Minibinder design against a Lin1244/Lin1753-like protein

The target was the Lin1244/Lin1753-like N-terminal domain-containing protein from Metabacillus bambusae.

Target sequence: MAKDAYYFKHDANARNDPKIKSLINKYGIEGYGRFWVVIEMLREAERYKLENKKYIWEALAEQMKIEVKAARQFIKDCTEEFELFSADDHCFYSVSLLKRMTELDEIREKRREAAFKSWEGRS

Starting binder: SPRRSFRDIIPEALDLLQRFRASGGGNSSTIVRRLEALIDEAEEQDDPDAVDFLRIILEHVQS

Predicted complex (target, then binder):
Amino acid sequence: MAKDAYYFKHDANARNDPKIKSLINKYGIEGYGRFWVVIEMLREAERYKLENKKYIWEALAEQMKIEVKAARQFIKDCTEEFELFSADDHCFYSVSLLKRMTELDEIREKRREAAFKSWEGRS
Amino acid sequence: SPRRSFRDIIPEALDLLQRFRASGGGNSSTIVRRLEALIDEAEEQDDPDAVDFLRIILEHVQS
């Protein structure tokens, strides 16, 4: 697994994700695009989660360019049928996105601490 | 110039797919070139989610 692993020969494997295939089978490629619109909204949201509130559902519907009822059903299917999201009574989120963003935030925090220490001495 | 985010790439890729379908596949070579350029950009930004998204779109257009 030396330097040959840096060739990034992973493109075929990403196309074979059965959860993504299930989404595309039911909603088409347009649904796949809507899924990524939702992912980008989650990336920008506080704690990378979207709350179960009327104005959030209206924003989701607007961004996906569908009716609110369809947006609710789409998120429900992504959560329960395709298992691409997780949800509780208050919010939904993507476990994989949350993990990645949490790791990135920790790296950023360590970089800020290191930069602050390098400039320590002000008073 | 600033790096393009995945947020900016998504609408362009969906527009390309819509144009591909509207032409009945007649613009496939042009659309494939644009998708490949977006993939290169996403790889330079080290954005694997964007790369995965774009490659699935590309595969659909080329099928």

All structures and binding effects here are computational predictions that experiments would have to confirm.

Round 1. Q45D/D49Q changed helices 2 and 3 of the starting binder, which had no reliable pose from which to read contacts. The variant ranked far higher and became the current lead. Gln49 rested against target Tyr7 and Trp36, while Asp45 made no lasting contact. A neutral amide may suit this aromatic patch better than a carboxylate, though the replacements were not tested separately.

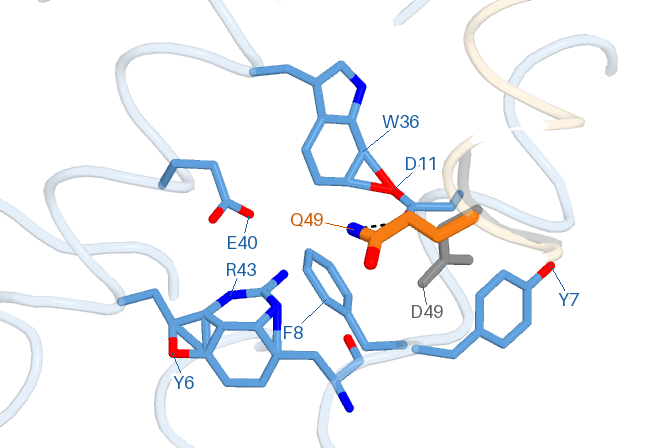
D49Q near target Tyr7 and Trp36, with the old binder overlaid on the new pose (old side chain gray, new orange, target blue). Here and below, any dashes link polar atoms that lie close in one sampled model; the description keeps to bonds found in a majority of the models.

Round 2. F6Y/F53I altered binder Phe6 (helix 1), which touched target Trp36, and Phe53 (helix 3), which covered target Tyr32, Gly33 and Trp36. The modelled interaction got weaker. The pose shifted, and Tyr6 added target Glu40, but Ile53 lost Gly33. A flat ring may cover the space over that glycine better than a branched side chain.

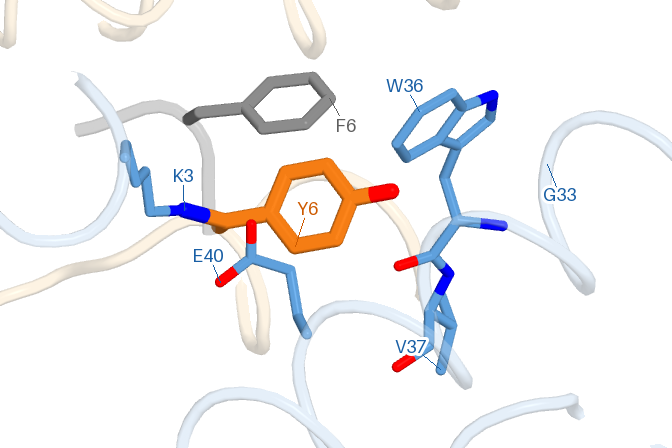
F6Y beside target Trp36 and Glu40.

Round 3. R21Q/P48M replaced binder Arg21, which formed a salt bridge from helix 1 to target Glu30, and Pro48, which had no steady partner. The pair ranked lower. Gln21 still touched Glu30 and Met48 found no partner, so losing the charge pair was the likeliest cause.

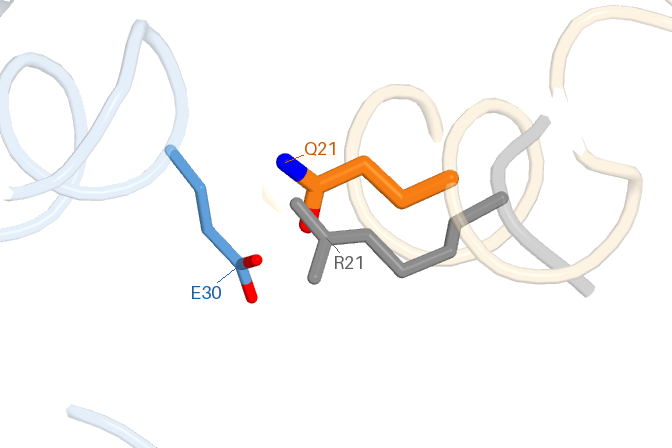
R21Q next to target Glu30.

Round 4. In P11V/P48E/R55D, binder Pro11 had grazed target Lys65, Pro48 had lacked a partner, and Arg55 had brushed target Arg15. The combination was predicted to be advantageous and became the current lead. The new side chains made only glancing contacts, but binder Arg7 gained target Met41 and Gln63, and binder Ile10 gained target Gly33. Removing a proline may have helped helix 1 settle, and Asp55 may have eased repulsion from Arg15.

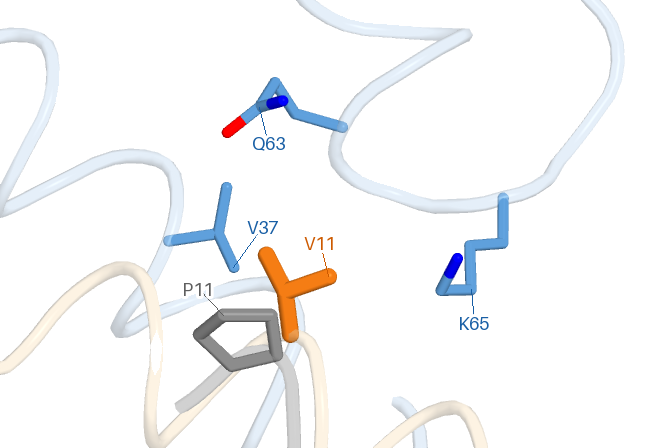
P11V near target Val37, Gln63 and Lys65.

Round 5. Q49D/H60Y changed binder Gln49, which lay against target Trp36, and His60, which lay against target Ile29. This design ranked far lower. Tyr60 stayed on Ile29, while Asp49 traded Trp36 for a salt bridge with target Arg43. As in round 1, aspartate seemed poorly suited to position 49, although Tyr60 could have contributed.

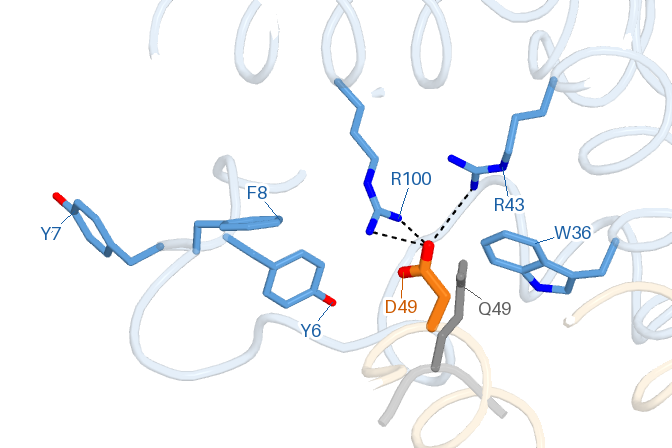
Q49D near target Trp36 and Arg43.

Round 6. R7G/F53V/I57S shortened three binder side chains. Arg7 had contacted target Glu40 and Met41, with a salt bridge to Glu44 and a hydrogen bond to Gln63. Phe53 had covered target Tyr32, Gly33 and Trp36, and Ile57 had met target Ile29. The set was predicted to be severely damaging, and no reliable pose remained. Stripping contacts from helices 1 and 3 together probably left too little to anchor the binder.

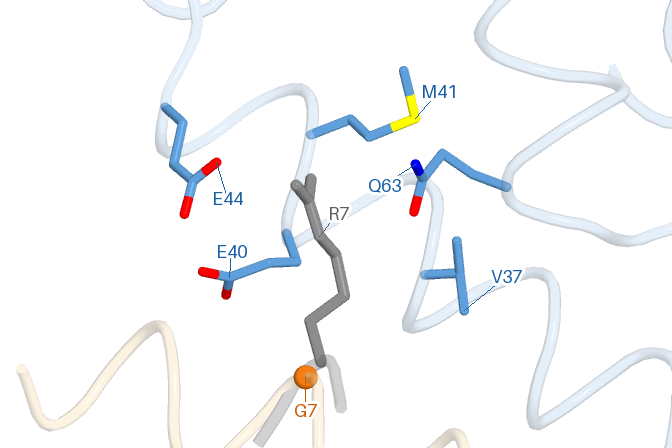
R7G with target Glu40, Met41, Glu44 and Gln63.

Round 7. V11I/E48D/I56T involved binder Val11, which skimmed target Val37, Gln63 and Lys65; Glu48, which skimmed target Tyr7; and Ile56, which sat against target Ala14 and Tyr32. The ranking hardly moved, and the current lead stayed. Asp48 and Thr56 made hydrogen bonds to target Tyr7 and Arg15, respectively, while Ile11 remained peripheral. Such bonds may do little more than replace those made with water.

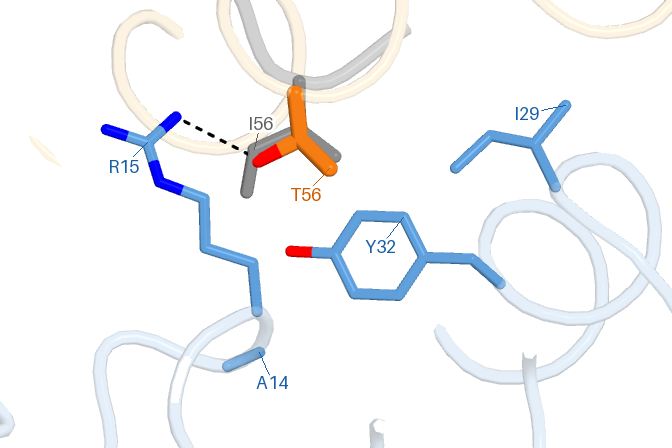
I56T near target Ala14, Arg15 and Tyr32.

Round 8. V11P/Q49D/I56V replaced the lightly engaged binder Val11, along with Gln49 (on target Trp36) and Ile56 (on target Ala14 and Tyr32). The modelled interaction became much weaker. In a shifted pose, Val56 added target Arg15, but binder Arg7 lost target Met41 and Gln63. Asp49 paired with target Arg43 and Arg100 yet sat near the like-charged Glu40. That repulsion and the restored proline were both plausible causes.

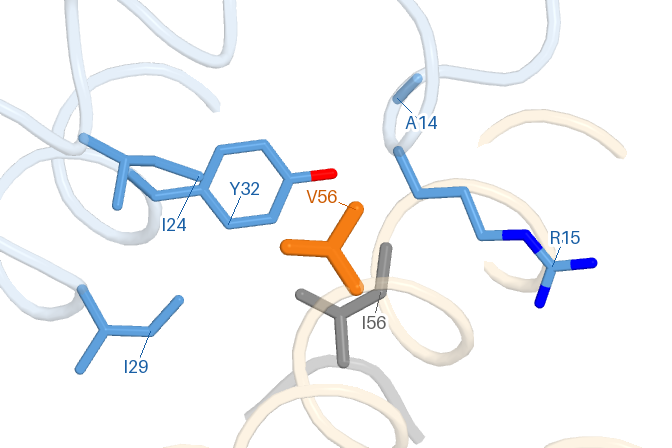
I56V beside target Ala14, Arg15 and Tyr32.

Round 9. R3K/F6W changed binder Arg3, a loop residue without a steady partner, and Phe6, which now touched target Trp36 and Glu40. The variant ranked much lower. Lys3 remained unengaged, and Trp6 kept both neighbors while adding a hydrogen bond to Glu40. These contacts did not explain the drop.

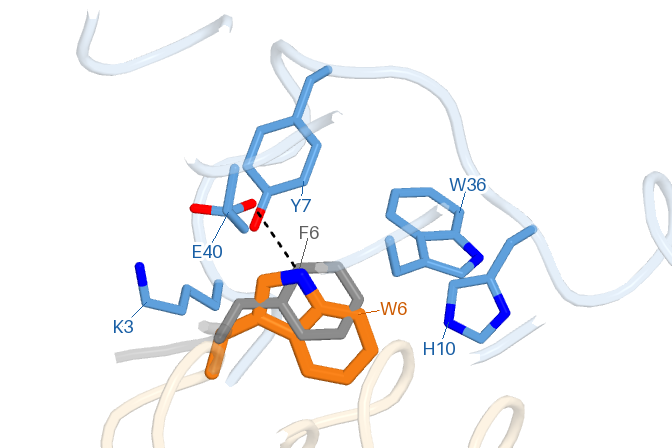
F6W beside target Trp36 and Glu40.

Round 10. R3L/I10E/L14D altered the unengaged binder Arg3 and two helix 1 residues. Ile10 had contacted target Gly33, Trp36 and Val37, and Leu14 had contacted target Glu30, Gly33, Arg34 and Lys65. The replacements were predicted to be highly damaging, leaving no dependable pose. Burying carboxylates against this largely nonpolar stretch was probably costly.

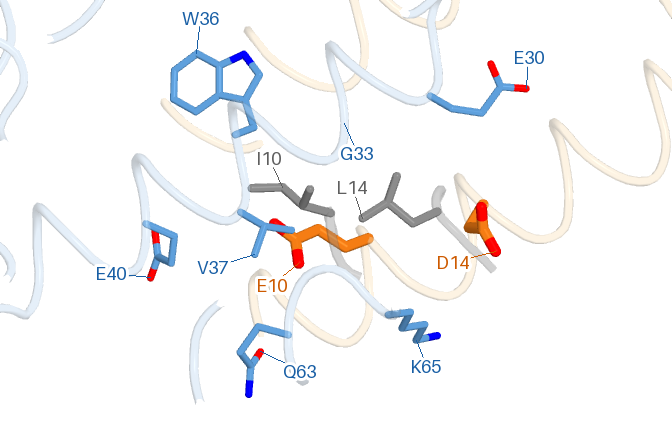
L14D and I10E near target Glu30, Gly33, Trp36 and Val37.

Round 11. L14I/I56V changed binder Leu14, which lay on target Glu30, Gly33, Arg34 and Lys65, and Ile56, which lay on target Ala14 and Tyr32. The modelled interaction got stronger, making this the current lead. Ile14 left Glu30 and reached target Val37 and Met64, while Val56 exchanged Ala14 for target Arg15. Binder Gln18 gained a backbone hydrogen bond to Glu30. Isoleucine's shape may fit the nonpolar patch better, though Val56 may share the credit.

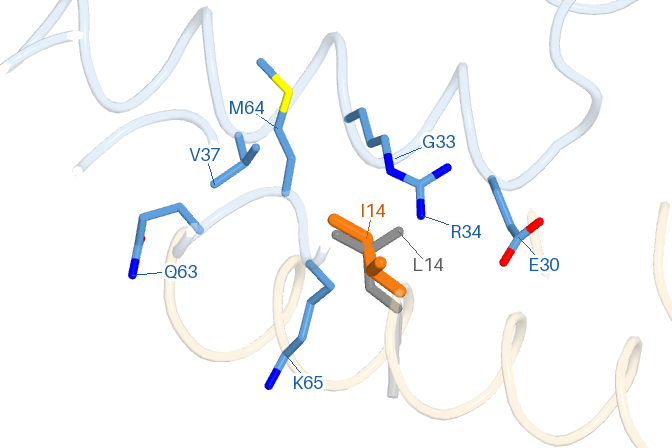
L14I among target Gly33, Arg34, Val37, Met64 and Lys65.

Round 12. H60Y/S63Q replaced binder His60, which touched target Ile29, and the terminal Ser63, which had no lasting contact. Both were predicted to be tolerated, with essentially no change in rank, and neither was kept. Tyr60 still touched Ile29, and Gln63 remained free. Either ring apparently served at position 60, pointing to Q49D as the trouble in round 5.

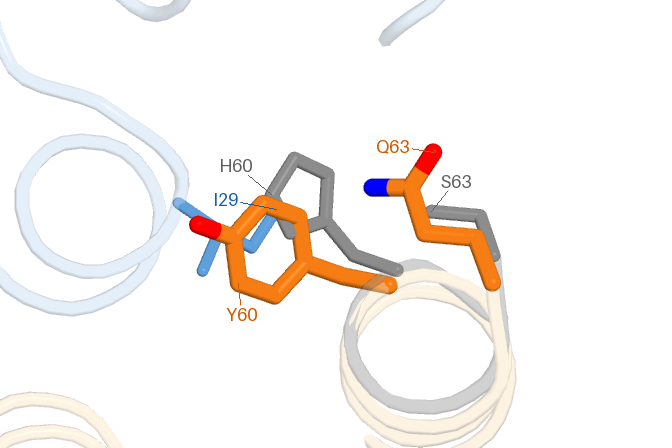
H60Y and S63Q, with target Ile29.

Round 13. In Q18G/E36R/Q49D, binder Gln18 had made backbone-mediated hydrogen bonds with target Glu30 and Lys65, Glu36 had no partner on helix 2, and Gln49 had hydrogen-bonded to target Tyr7. The design ranked far lower and could not be placed reliably. Asp49 again accompanied a steep decline, but glycine could also have loosened helix 1.

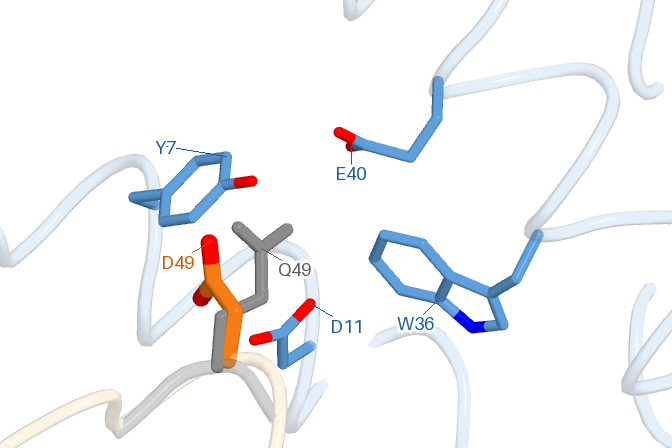
Q49D near target Tyr7, Asp11, Trp36 and Glu40, with the variant overlaid on the earlier pose.

Round 14. I14V/D52E changed binder Ile14, which spanned target Gly33, Arg34, Val37, Met64 and Lys65, and Asp52, which sat near the like-charged target Asp11. A much weaker modelled interaction followed. Glu52 had no steady contact, Val14 kept only Gly33, and binder Arg7 lost target Val37 and Met41. Valine was probably too short to fill the site.

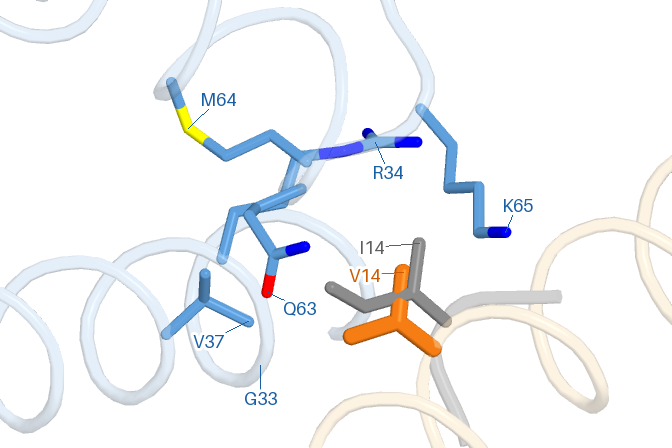
I14V near target Gly33, Val37 and Met64.

Round 15. R7Y/V11F replaced the peripheral binder Val11 and also Arg7, which lay along target Val37, Glu40 and Met41 and bonded to Glu44 and Gln63. The pair was predicted to be strongly damaging. Tyr7 of the binder kept those neighbors but offered Glu44 a hydrogen bond instead of a salt bridge. Phe11 settled on target Val37, Met64 and Lys65, while binder Ile14 lost Arg34, Met64 and Lys65. Both the missing charge and crowding of Ile14 may have mattered.

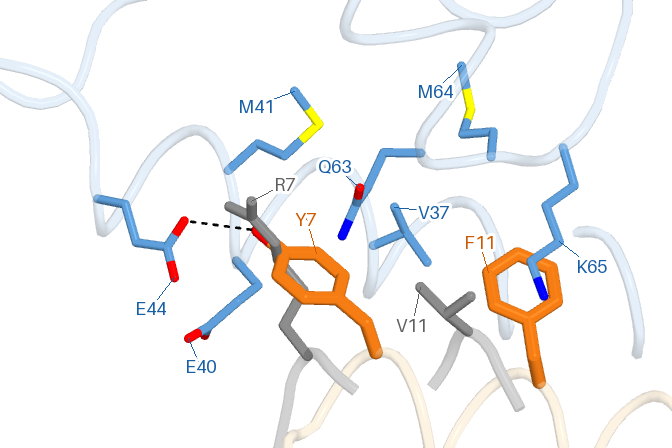
R7Y and V11F near target Val37, Glu44, Met64 and Lys65.

Round 16. I10R/I14Y enlarged binder Ile10, which rested on target Gly33, Trp36 and Val37, and Ile14, which extended from Gly33 to Met64 and Lys65. The result ranked lower. The pose shifted, with Arg10 forming a salt bridge to target Glu40 and Tyr14 hydrogen-bonding to the target backbone at Ile29 and Gly33. Both lost Val37, suggesting that the polar bonds could not make up for lost nonpolar packing.

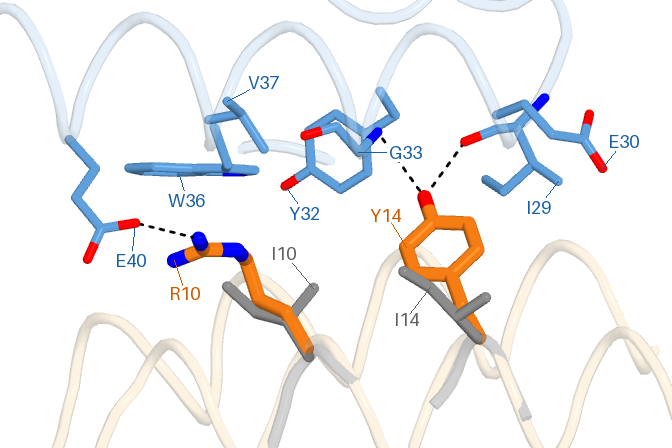
I14Y and I10R near target Ile29, Gly33, Val37 and Glu40, with the old binder overlaid on the new pose.

The best design came from round 11 and carried P11V/L14I/Q45D/P48E/D49Q/R55D/I56V. It ranked far higher than the start and had a confidently predicted interface.

Final binder: SPRRSFRDIIVEAIDLLQRFRASGGGNSSTIVRRLEALIDEAEEDDDEQAVDFLDVILEHVQS

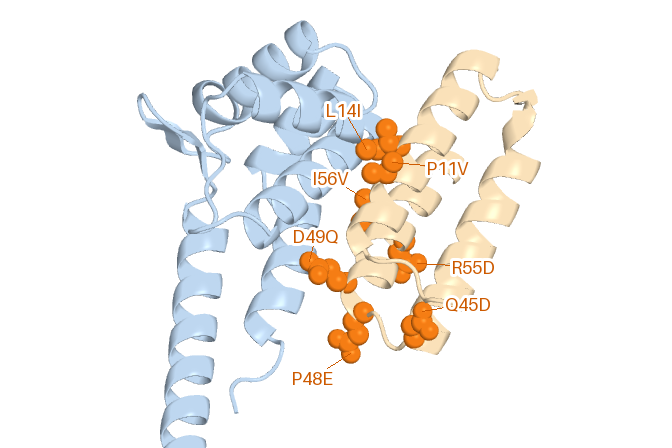
The final complex, with the target pale blue, the binder pale orange and side chains changed from the start as orange spheres.

The predictions favored a nonpolar center on binder helices 1 and 3, laid over target Tyr32, Gly33, Trp36 and Val37. This meant phenylalanine at binder positions 6 and 53 and isoleucine at 10 and 14, with Val56 on target Tyr32 and Ile57 on target Ile29. Around that center, they favored binder Arg7 and Arg21 opposite target Glu44 and Glu30, and neutral glutamines at 18 and 49. Binder positions 56 and 60 accepted some variation.

The models argued against aspartate at binder position 49, charges at 10 or 14, shortening the central side chains, and proline or a bulky ring at 11. Added hydrogen bonds or salt bridges did not by themselves signal stronger predicted binding. Because replacements always came in groups, each single-position preference remains an inference.